Side-chain swaps in an antibody Fv against a PepSY domain-containing protein

The target was a PepSY domain-containing protein from Alphaproteobacteria.

Target sequence: MRTLFAAAVVAALTLTAAPQAFASGVTLTPETEAAIRTKLTAEGYDVSKIKTEDGLYEAYVRTKDGKKQELFLDQTLTVVRTKTQN

Starting Fv, numbered sequentially along each chain: VH: EVQLLESGGGLVQPGGSLRLSCAASGFTFSRYRMNWVRQAPGKGLEWVSSINGDGSTTYYADSVKGRFTISRDNSKNTLYLQMNSLRAEDTAVYYCAGGGSGDTGPVWGQGTTVTVSS VL: DIQMTQSPSSLSASVGDRVTITCRSSQRIAVFLNWYQQKPGKAPKLLIFVASKLQSGVPSRFRGSGSETDFTLTISGLQPEDSATYYCQQSLIFPLTFGGGTKVEIK

Predicted complex (target, then binder):
């Protein structure tokens, strides 16, 4: 089992998310991106890009075997879906 | 409205088998990881098993590996837990949990009771 | 495996009190900590996720804080409906693990 160090980046712009109070879904911030990278690195992934898609976080990753995957996370930063390229 | 409804609990003898079902509605079931969590009488919560949205990856607690099999049928919006070689210590309320959306997080069912007794 | 140690195991407090529940992980888990509320005979309900973020529909008297190994759930202005058992749960890695629970009773 891996032990991870996470340096929490101070949340910089949570107030700039106020206009999105009318939309459901997740908001990508530097803090959330860092947390997602921490989690996925702990699970053994090499993380290249994180964005939002369809109300979820979407992470582009590579497994140790070199396979490309897209991982989707909800607001609790739990991986809820995996899309694998074979 | 997101709903999860467990069924299939009952009384079973040690060494027996039981299959639990969890009917899901109100969200795109095939897109979400689903979980089984159990609670023995008077005890805390214990994670049992998880399965990703397309069913390709499963995870099990050590206490159930080799005896329990998590599965899903995305055409029926149903999660399953096949429980074999049941033991007295498997006696618990079994909850399914998962689903929701990016802004609501996972939802829990009301649970189904499994009693393993002679 | 990451063990989660909750304290206290139970407490009794009056309406209006400030109560504090702690959760300690055996390994650093960054902010991957959830808090659940469970009332007798009911399923658990998510209160707090990512250590400090409040789930929709949860009263603002609930506050989560902490990171890495030490986490706290605070209820400011305890209400009768807060009588329940509270669980922390780490969500960083499998196996997912819960704390032993804290039973909160109203005097």
């Amino acid at each position: 089992m891996r032990t991870l160090f996470a340096a929490a980046v101070v949340a910089a712009l949570t107030l700039t998310a106020a206009p999105q109070a009318f939309a459901s879904g997740v908001t990508l911030t530097p803090e959330t991106e860092a947390a997602i990278r921490t989690k996925l690195t702990a699970e053994g992934y090499d993380v290249s890009k994180i964005k939002t898609e369809d109300g979820l976080y979407e992470a582009y990753v590579r497994t140790k075997d070199g396979k490309k995957q897209e991982l989707f996370l909800d607001q609790t930063l739990t991986v809820v879906r995996t899309k694998t390229q074979n | 409205e997101v709903q999860l409804l467990e069924s299939g609990g009952g009384l079973v003898q040690p060494g027996g088998s039981l299959r639990l079902s969890c009917a899901a509605s109100g969200f795109t079931f095939s897109r979400y990881r689903m979980n089984w969590v159990r609670q023995a009488p008077g005890k805390g919560l214990e994670w049992v098993s998880s399965i990703n949205g397309d069913g390709s990856t499963t995870y099990y607690a050590d206490s159930v590996k080799g005896r329990f099999t998590i599965s899903r049928d995305n055409s029926k919006n149903t999660l399953y837990l096949q429980m074999n070689s049941l033991r007295a210590e498997d006696t618990a309320v079994y909850y399914c949990a998962g689903g929701g959306s990016g802004d609501t997080g996972p939802v829990w069912g009301q649970g189904t009771t499994v009693t393993v007794s002679s | 495996d990451i063990q989660m140690t909750q304290s206290p195991s139970s407490l009794s407090a009056s309406v209006g009190d400030r109560v504090t529940i702690t959760c300690r992980s055996s390994q650093r888990i960054a902010v991957f900590l959830n808090w659940y509320q469970q009332k007798p005979g009911k399923a658990p309900k998510l209160l707090i996720f990512v250590a400090s973020k409040l789930q929709s529909g949860v009263p603002s008297r609930f506050r989560g804080s902490g990171s890495e190994t030490d986490f706290t759930l605070t209820i400011s202005g305890l209400q009768p409906e807060d009588s329940a058992t509270y669980y922390c749960q780490q969500s960083l890695i499998f196996p997912l693990t819960f704390g032993g629970g804290t039973k909160v009773e109203i005097k």

All structures and binding outcomes described here were computed, not measured in an experiment.

1. The first variant carried heavy G53W in CDR-H2. The starting Fv could not be placed reliably on the target, so the contacts of heavy Gly53 were unknown. Computed binding went down, and the starting design remained the current lead. The tryptophan variant had no dependable pose either, leaving the loss without a structural explanation.

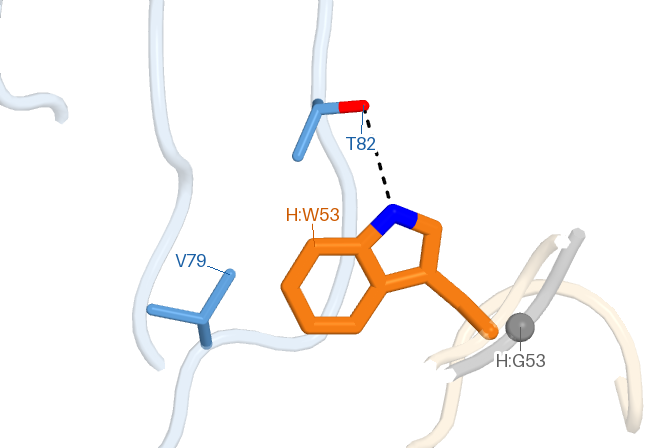
Heavy G53W near target Val79 and Thr82, with the earlier binder overlaid on the new pose, the old residue in gray, the new in orange and target residues in blue. Here and below, any dashes link polar atoms that lie close in one sampled model; the text counts only contacts that most of the models share.

2. Heavy T104Q in CDR-H3 was paired with light F49Q in the framework, at positions with no known target partners. The modelled interaction got weaker, and both swaps were dropped. With the pose still uncertain, the cost of lengthening the heavy-chain residue could not be separated from that of removing the light-chain ring.

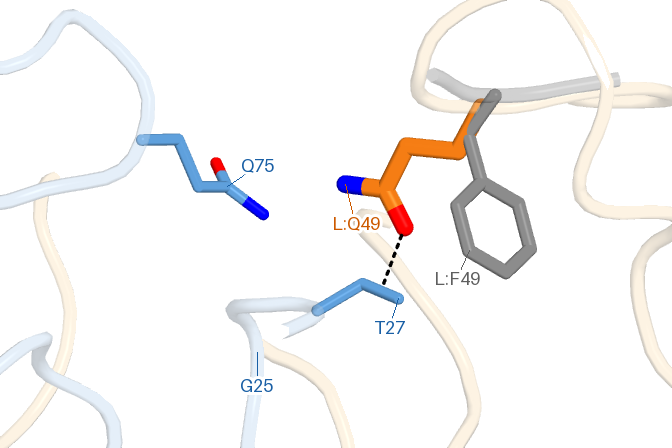
Light F49Q with target Gly25, Thr27 and Gln75, the earlier binder overlaid on the new pose.

3. Light A30V enlarged a small CDR-L1 residue whose contacts were undefined. Computed binding stayed about level, so alanine was retained. The branched side chain brought no clearer picture of the complex.

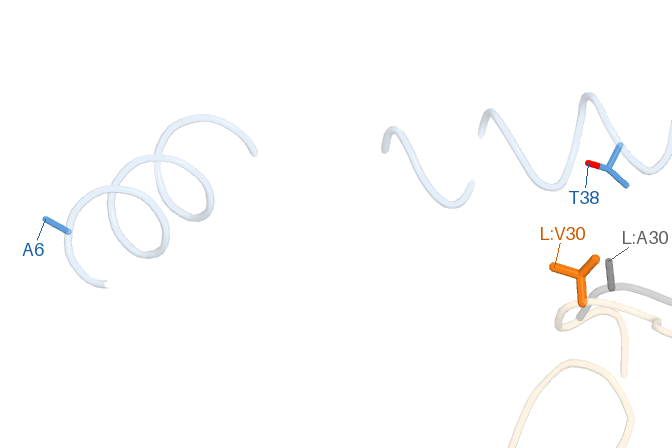
Light A30V beside target Ala6 and Thr38.

4. Heavy R33A removed a positive charge from CDR-H1, while heavy G102L gave a CDR-H3 glycine a hydrophobic side chain. Neither original residue had assignable contacts. The pair was predicted to destabilize the complex and was set aside, with no trustworthy pose to show why.

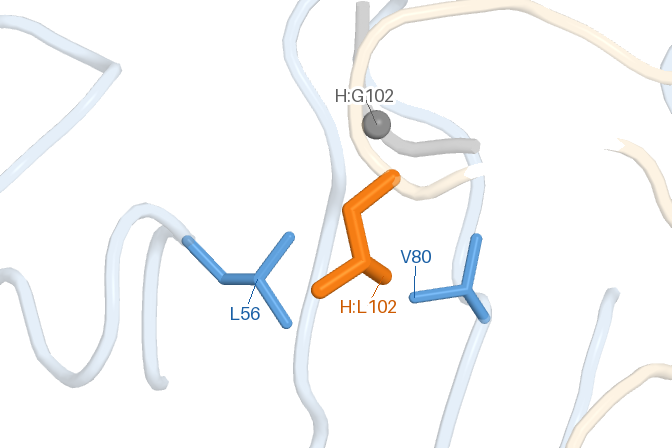
Heavy G102L with target Leu56 and Val80, the earlier binder superimposed on the new pose.

5. Light F49Y added a hydroxyl to the framework phenylalanine, whose partners were still unknown. The modelled interaction hardly changed, and the current lead stood. Placement remained uncertain, although the result suggested that either aromatic ring was tolerated.

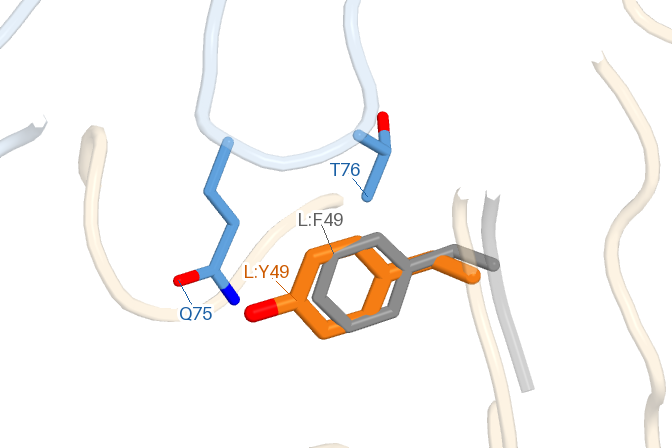
Light F49Y next to target Gln75 and Thr76.

6. Heavy T104Y replaced the CDR-H3 threonine, which had no established contacts, with a large aromatic residue. There was little difference in computed binding, and the swap was not kept. The Fv again lacked a well-defined position on the target.

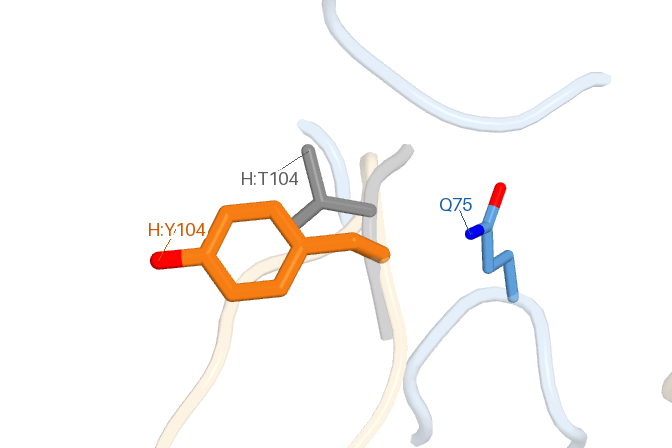
Heavy T104Y shown with target Gln75.

7. Heavy D103N exchanged a CDR-H3 carboxylate, its surroundings unresolved, for a neutral amide of similar size. Computed binding went up, making this variant the current lead. A credible pose emerged, in which the backbone of heavy Asn103 hydrogen-bonded to target Gln75. Aspartate has the same backbone, so the benefit may have come from removing a negative charge in the neighborhood of target Asp74.

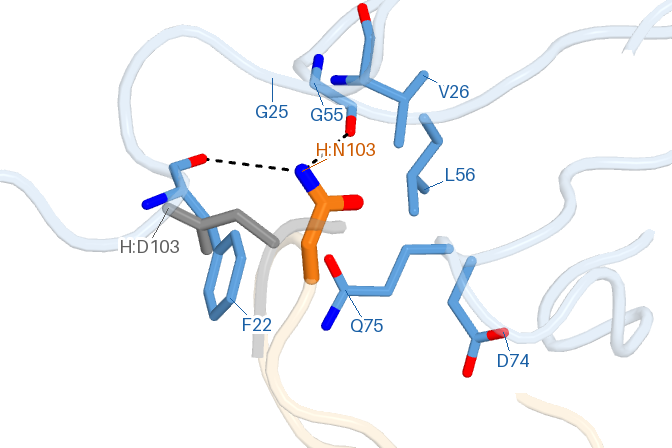
Heavy D103N among target residues including Gly25, Asp74 and Gln75.

8. Light F32L altered a CDR-L1 residue whose ring lay against target Ala35, Lys39 and Leu77. The swap was predicted to stabilize the complex and was carried forward. Light Leu32 kept the contacts with target Lys39 and Leu77 but gave up Ala35. A smaller aliphatic group probably fitted more comfortably between the hydrocarbon stem of the target lysine and the neighboring leucine.

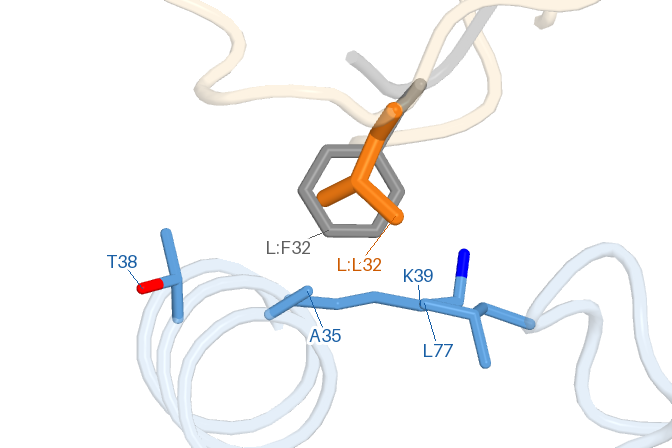
Light F32L with target Ala35, Thr38, Lys39 and Leu77.

9. Heavy T104Y was combined with light S91T in CDR-L3. Heavy Thr104 had only grazed target Gln75, and the backbone of light Ser91 had hydrogen-bonded to target Lys39. The modelled interaction weakened, and neither swap was adopted. The new residues preserved those contacts, but the pose shifted: heavy Arg33 lost its packing on target Val79 and Val80 and its backbone bond to Val80, and approached the like charge of target Lys39. That displacement could explain the loss, though it could not be assigned to one swap.

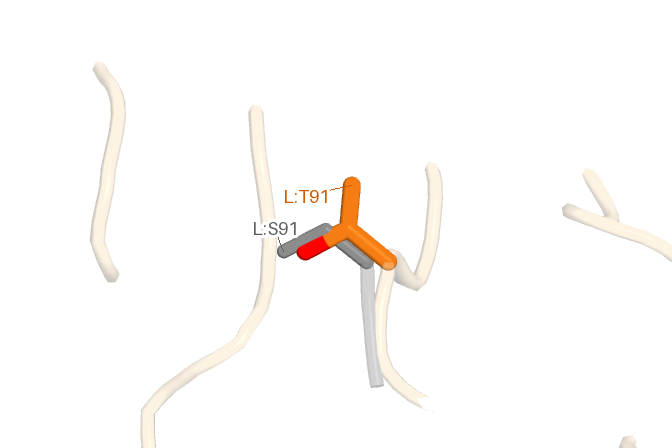
Light S91T, with the earlier binder overlaid on the new pose and no target residue near enough to draw.

10. Heavy N103K and heavy P106S changed CDR-H3 together. Heavy Asn103 had rested against target Ser24 and Gly25, bonding to the Ser24 backbone and, through its own backbone, to target Gln75. Heavy Pro106 had brushed target Asp74 and Thr76. Computed binding fell, leaving the current lead in place. Heavy Lys103 scarcely reached target Gln75, heavy Ser106 found no lasting partner, and heavy Gly102 lost its backbone bond to Gln75. Either the longer, charged side chain or the loss of proline's rigidity may have disturbed the loop.

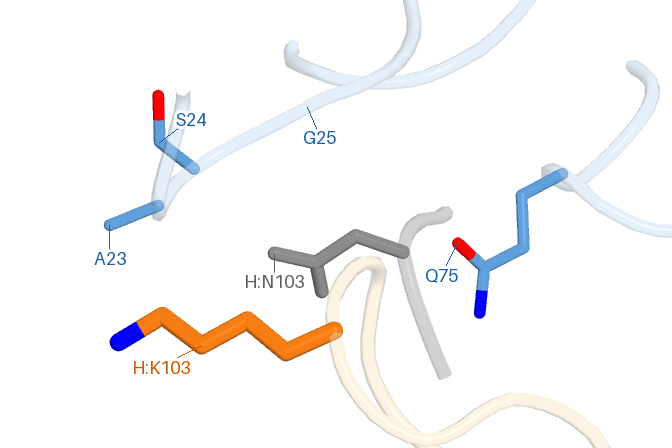
Heavy N103K with target Ala23, Ser24, Gly25 and Gln75.

11. Heavy R33D reversed a CDR-H1 charge, and light F94H put a polar ring in CDR-L3. Heavy Arg33 had packed against target Val79 and Val80, with a backbone-to-backbone hydrogen bond to Val80, whereas light Phe94 had made no persistent contact. The modelled interaction got stronger, and both swaps entered the current lead. In a shifted pose, heavy Asp33 kept the backbone bond, lay against target Val80 and Arg81, and hydrogen-bonded to the side chain and backbone of target Thr82. Light His94 bonded to target Glu43 through its own backbone and side chain, and light Ile93 settled against that glutamate. Both swaps plausibly helped, placing an acid near an arginine and a hydrogen-bond donor near a carboxylate, but their shares were not separated.

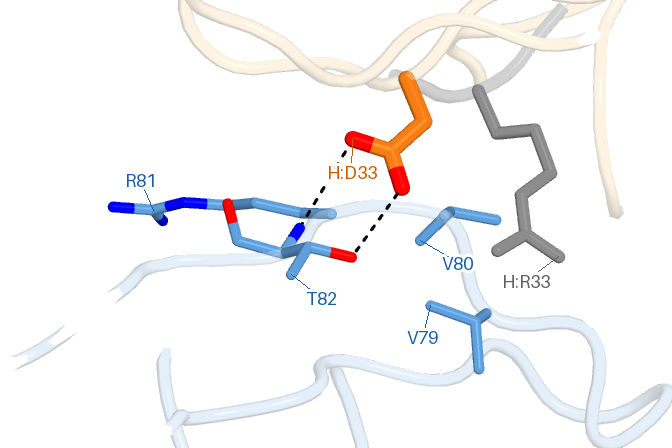
Heavy R33D alongside target Val79, Val80, Arg81 and Thr82.

12. Heavy Y32W in CDR-H1 came with light F49D. Heavy Tyr32 had lightly touched target Val80, while light Phe49 had covered target Gln75 and Thr76. Computed binding dropped sharply, and the variant was discarded. No reliable pose survived. Trading an interface ring for a carboxylate may have sacrificed packing and added a desolvation cost, but the bulkier tryptophan could also have contributed.

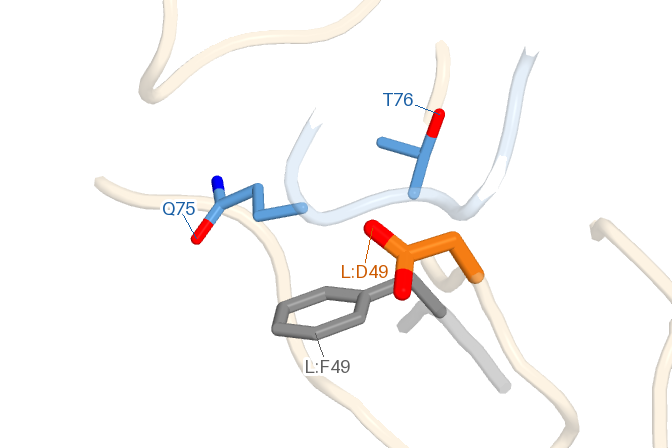
Light F49D with target Gln75 and Thr76.

13. Light I93E placed an acid in CDR-L3 where isoleucine had leaned on Ala42 and Glu43 of the target helix. The swap was predicted to destabilize the complex severely, so isoleucine stayed. Light Glu93 made only glancing contact with those residues, the pose moved, and heavy Asp33 lost its bond to the target Thr82 backbone. Lost hydrophobic packing and repulsion from target Glu43 were the likely causes.

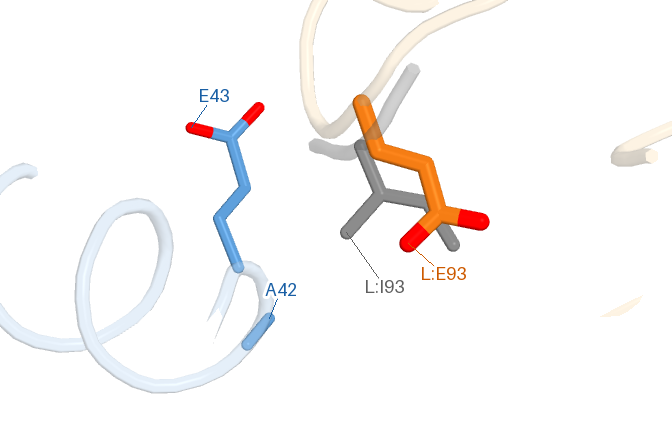
Light I93E beside target Ala42 and Glu43.

14. Light N34Y enlarged a CDR-L1 residue that had only just reached target Thr76. The modelled interaction became much weaker, and the current lead was unchanged. Light Tyr34 packed against target Thr76 and hydrogen-bonded to its backbone. As the pose shifted, the backbone of heavy Arg31 also gained a bond to target Arg81, and heavy Asp33 gained packing on target Thr82. These added contacts did not explain the loss, although the large ring may have been hard to accommodate.

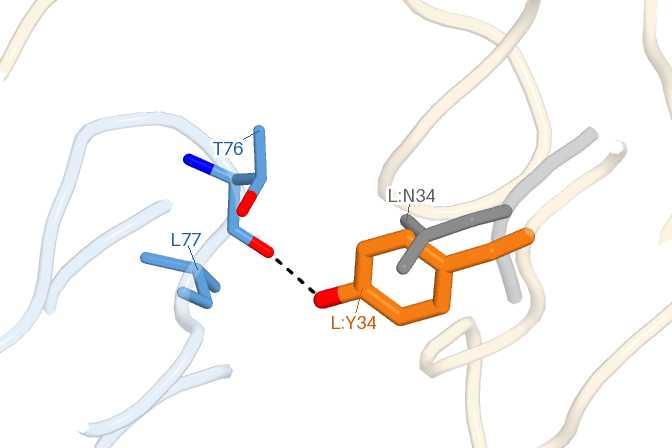
Light N34Y near target Thr76 and Leu77.

15. Light F49V substituted a short, branched side chain for the framework ring lying on target Gln75 and Thr76. Computed binding went down steeply, and phenylalanine was retained. Light Val49 had no consistent target contact, and the Fv took up a different pose. Hydrophobicity alone was apparently insufficient. A need for the reach and flat face of a ring would also fit the earlier tolerance of tyrosine and the losses in the paired variants containing glutamine or aspartate.

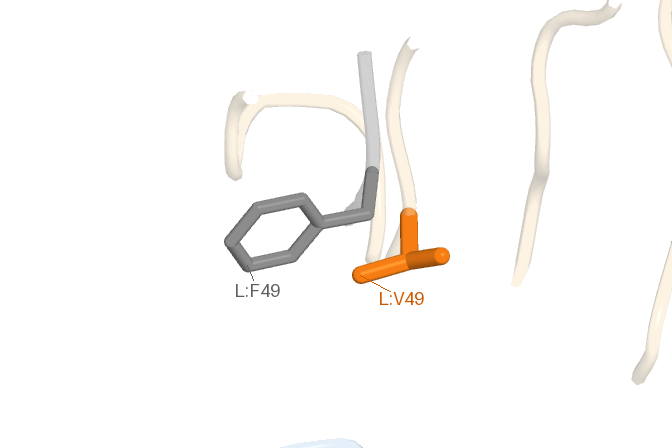
Light F49V, with the earlier binder superimposed on the new pose and no target residue within drawing range.

16. Heavy N52L replaced a CDR-H2 amide that had skimmed target Thr82. A stronger modelled interaction followed, and this variant became the current lead. With some adjustment of the pose, heavy Leu52 packed against that threonine. Its nonpolar surface probably suited the threonine's methyl group, complementing the hydrogen bond from heavy Asp33.

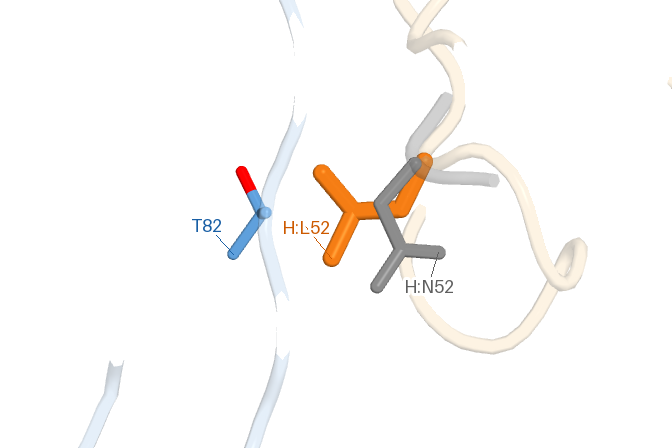
Heavy N52L next to target Thr82.

17. Heavy R31K exchanged one basic CDR-H1 residue for another. Heavy Arg31 had lain against target Arg81 despite their like charges. Computed binding was essentially unchanged, and arginine was kept. The pose shifted, but heavy Lys31 reproduced both the packing and the closeness of positive charges, which likely explained the even result.

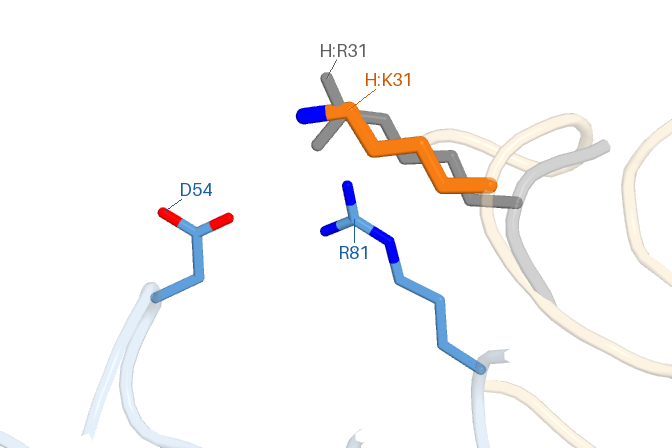
Heavy R31K with target Asp54 and Arg81.

18. Heavy D33K reversed the charge of the CDR-H1 aspartate, which had packed against target Val80 and Arg81 and hydrogen-bonded to the Val80 backbone and the Thr82 side chain. This swap was predicted to destabilize the complex and was not adopted. Heavy Lys33 held on to target Val80 but lost Arg81 and Thr82. In the shifted pose, heavy Leu52 moved from target Thr82 to Val79 and Val80, and heavy Arg31 bonded to the target Asp54 backbone. Heavy Gly102 lost its bond to target Gln75, and light Ile93 left target Ala42. A short hydrogen-bond acceptor seemed better suited to this spot than a long cation beside target Arg81.

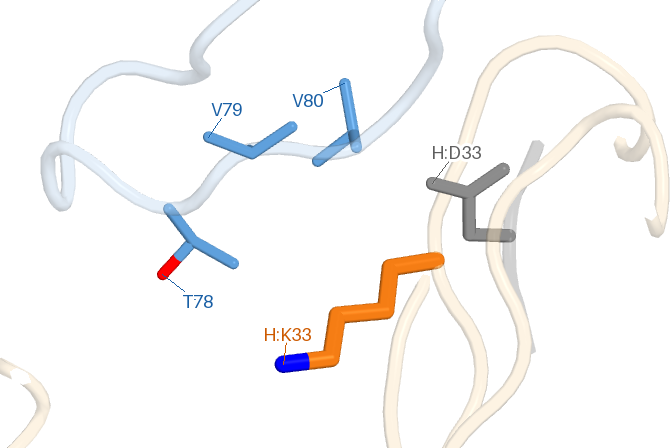
Heavy D33K with target Thr78, Val79 and Val80, the earlier binder overlaid on the new pose.

The best design overall was variant 16, carrying heavy R33D, N52L and D103N together with light F32L and F94H. Its computed binding was far stronger than that of the starting Fv, and its interface was predicted with moderate confidence.

Final Fv: VH: EVQLLESGGGLVQPGGSLRLSCAASGFTFSRYDMNWVRQAPGKGLEWVSSILGDGSTTYYADSVKGRFTISRDNSKNTLYLQMNSLRAEDTAVYYCAGGGSGNTGPVWGQGTTVTVSS VL: DIQMTQSPSSLSASVGDRVTITCRSSQRIAVLLNWYQQKPGKAPKLLIFVASKLQSGVPSRFRGSGSETDFTLTISGLQPEDSATYYCQQSLIHPLTFGGGTKVEIK

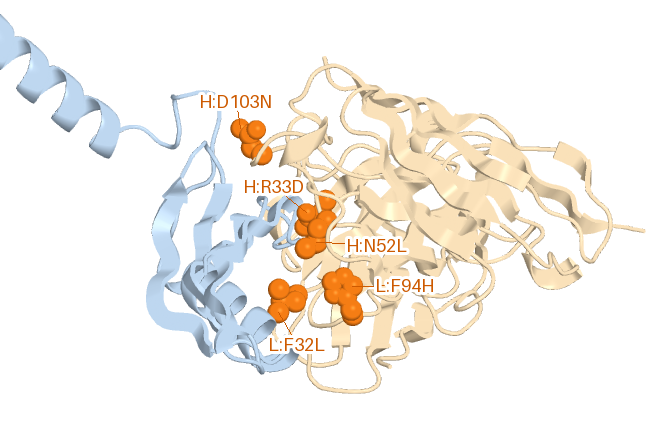
The whole final complex, with the target in pale blue, the binder in pale orange and side chains that differ from the start as orange spheres.

Along the target strand from Val80 to Thr82, the predictions favored a short acid at heavy 33, pairing its backbone with Val80 and accepting a hydrogen bond from Thr82, supported by packing from heavy Tyr32 and Leu52. At the target loop from Gln75 to Leu77, they favored an aromatic ring at light 49, an aliphatic leucine at light 32 and a neutral amide at heavy 103. The backbone of heavy Gly102 and Asn103 and the side chain of light Gln55 supplied hydrogen bonds there, while light Leu46 and Val50 added packing. Against the target helix, the preferred design had a backbone bond from light Ser91 to Lys39, hydrophobic residues at light 92 and 93, and a hydrogen-bonding partner for Glu43 in light His94, a swap never tested alone.

The predictions argued against a positive charge at heavy 33, an acid at light 93, a bulky ring at light 34 and removal of the ring at light 49. Added contacts alone were a poor guide to computed binding, which appeared to depend more on matching size and charge to each patch of the target.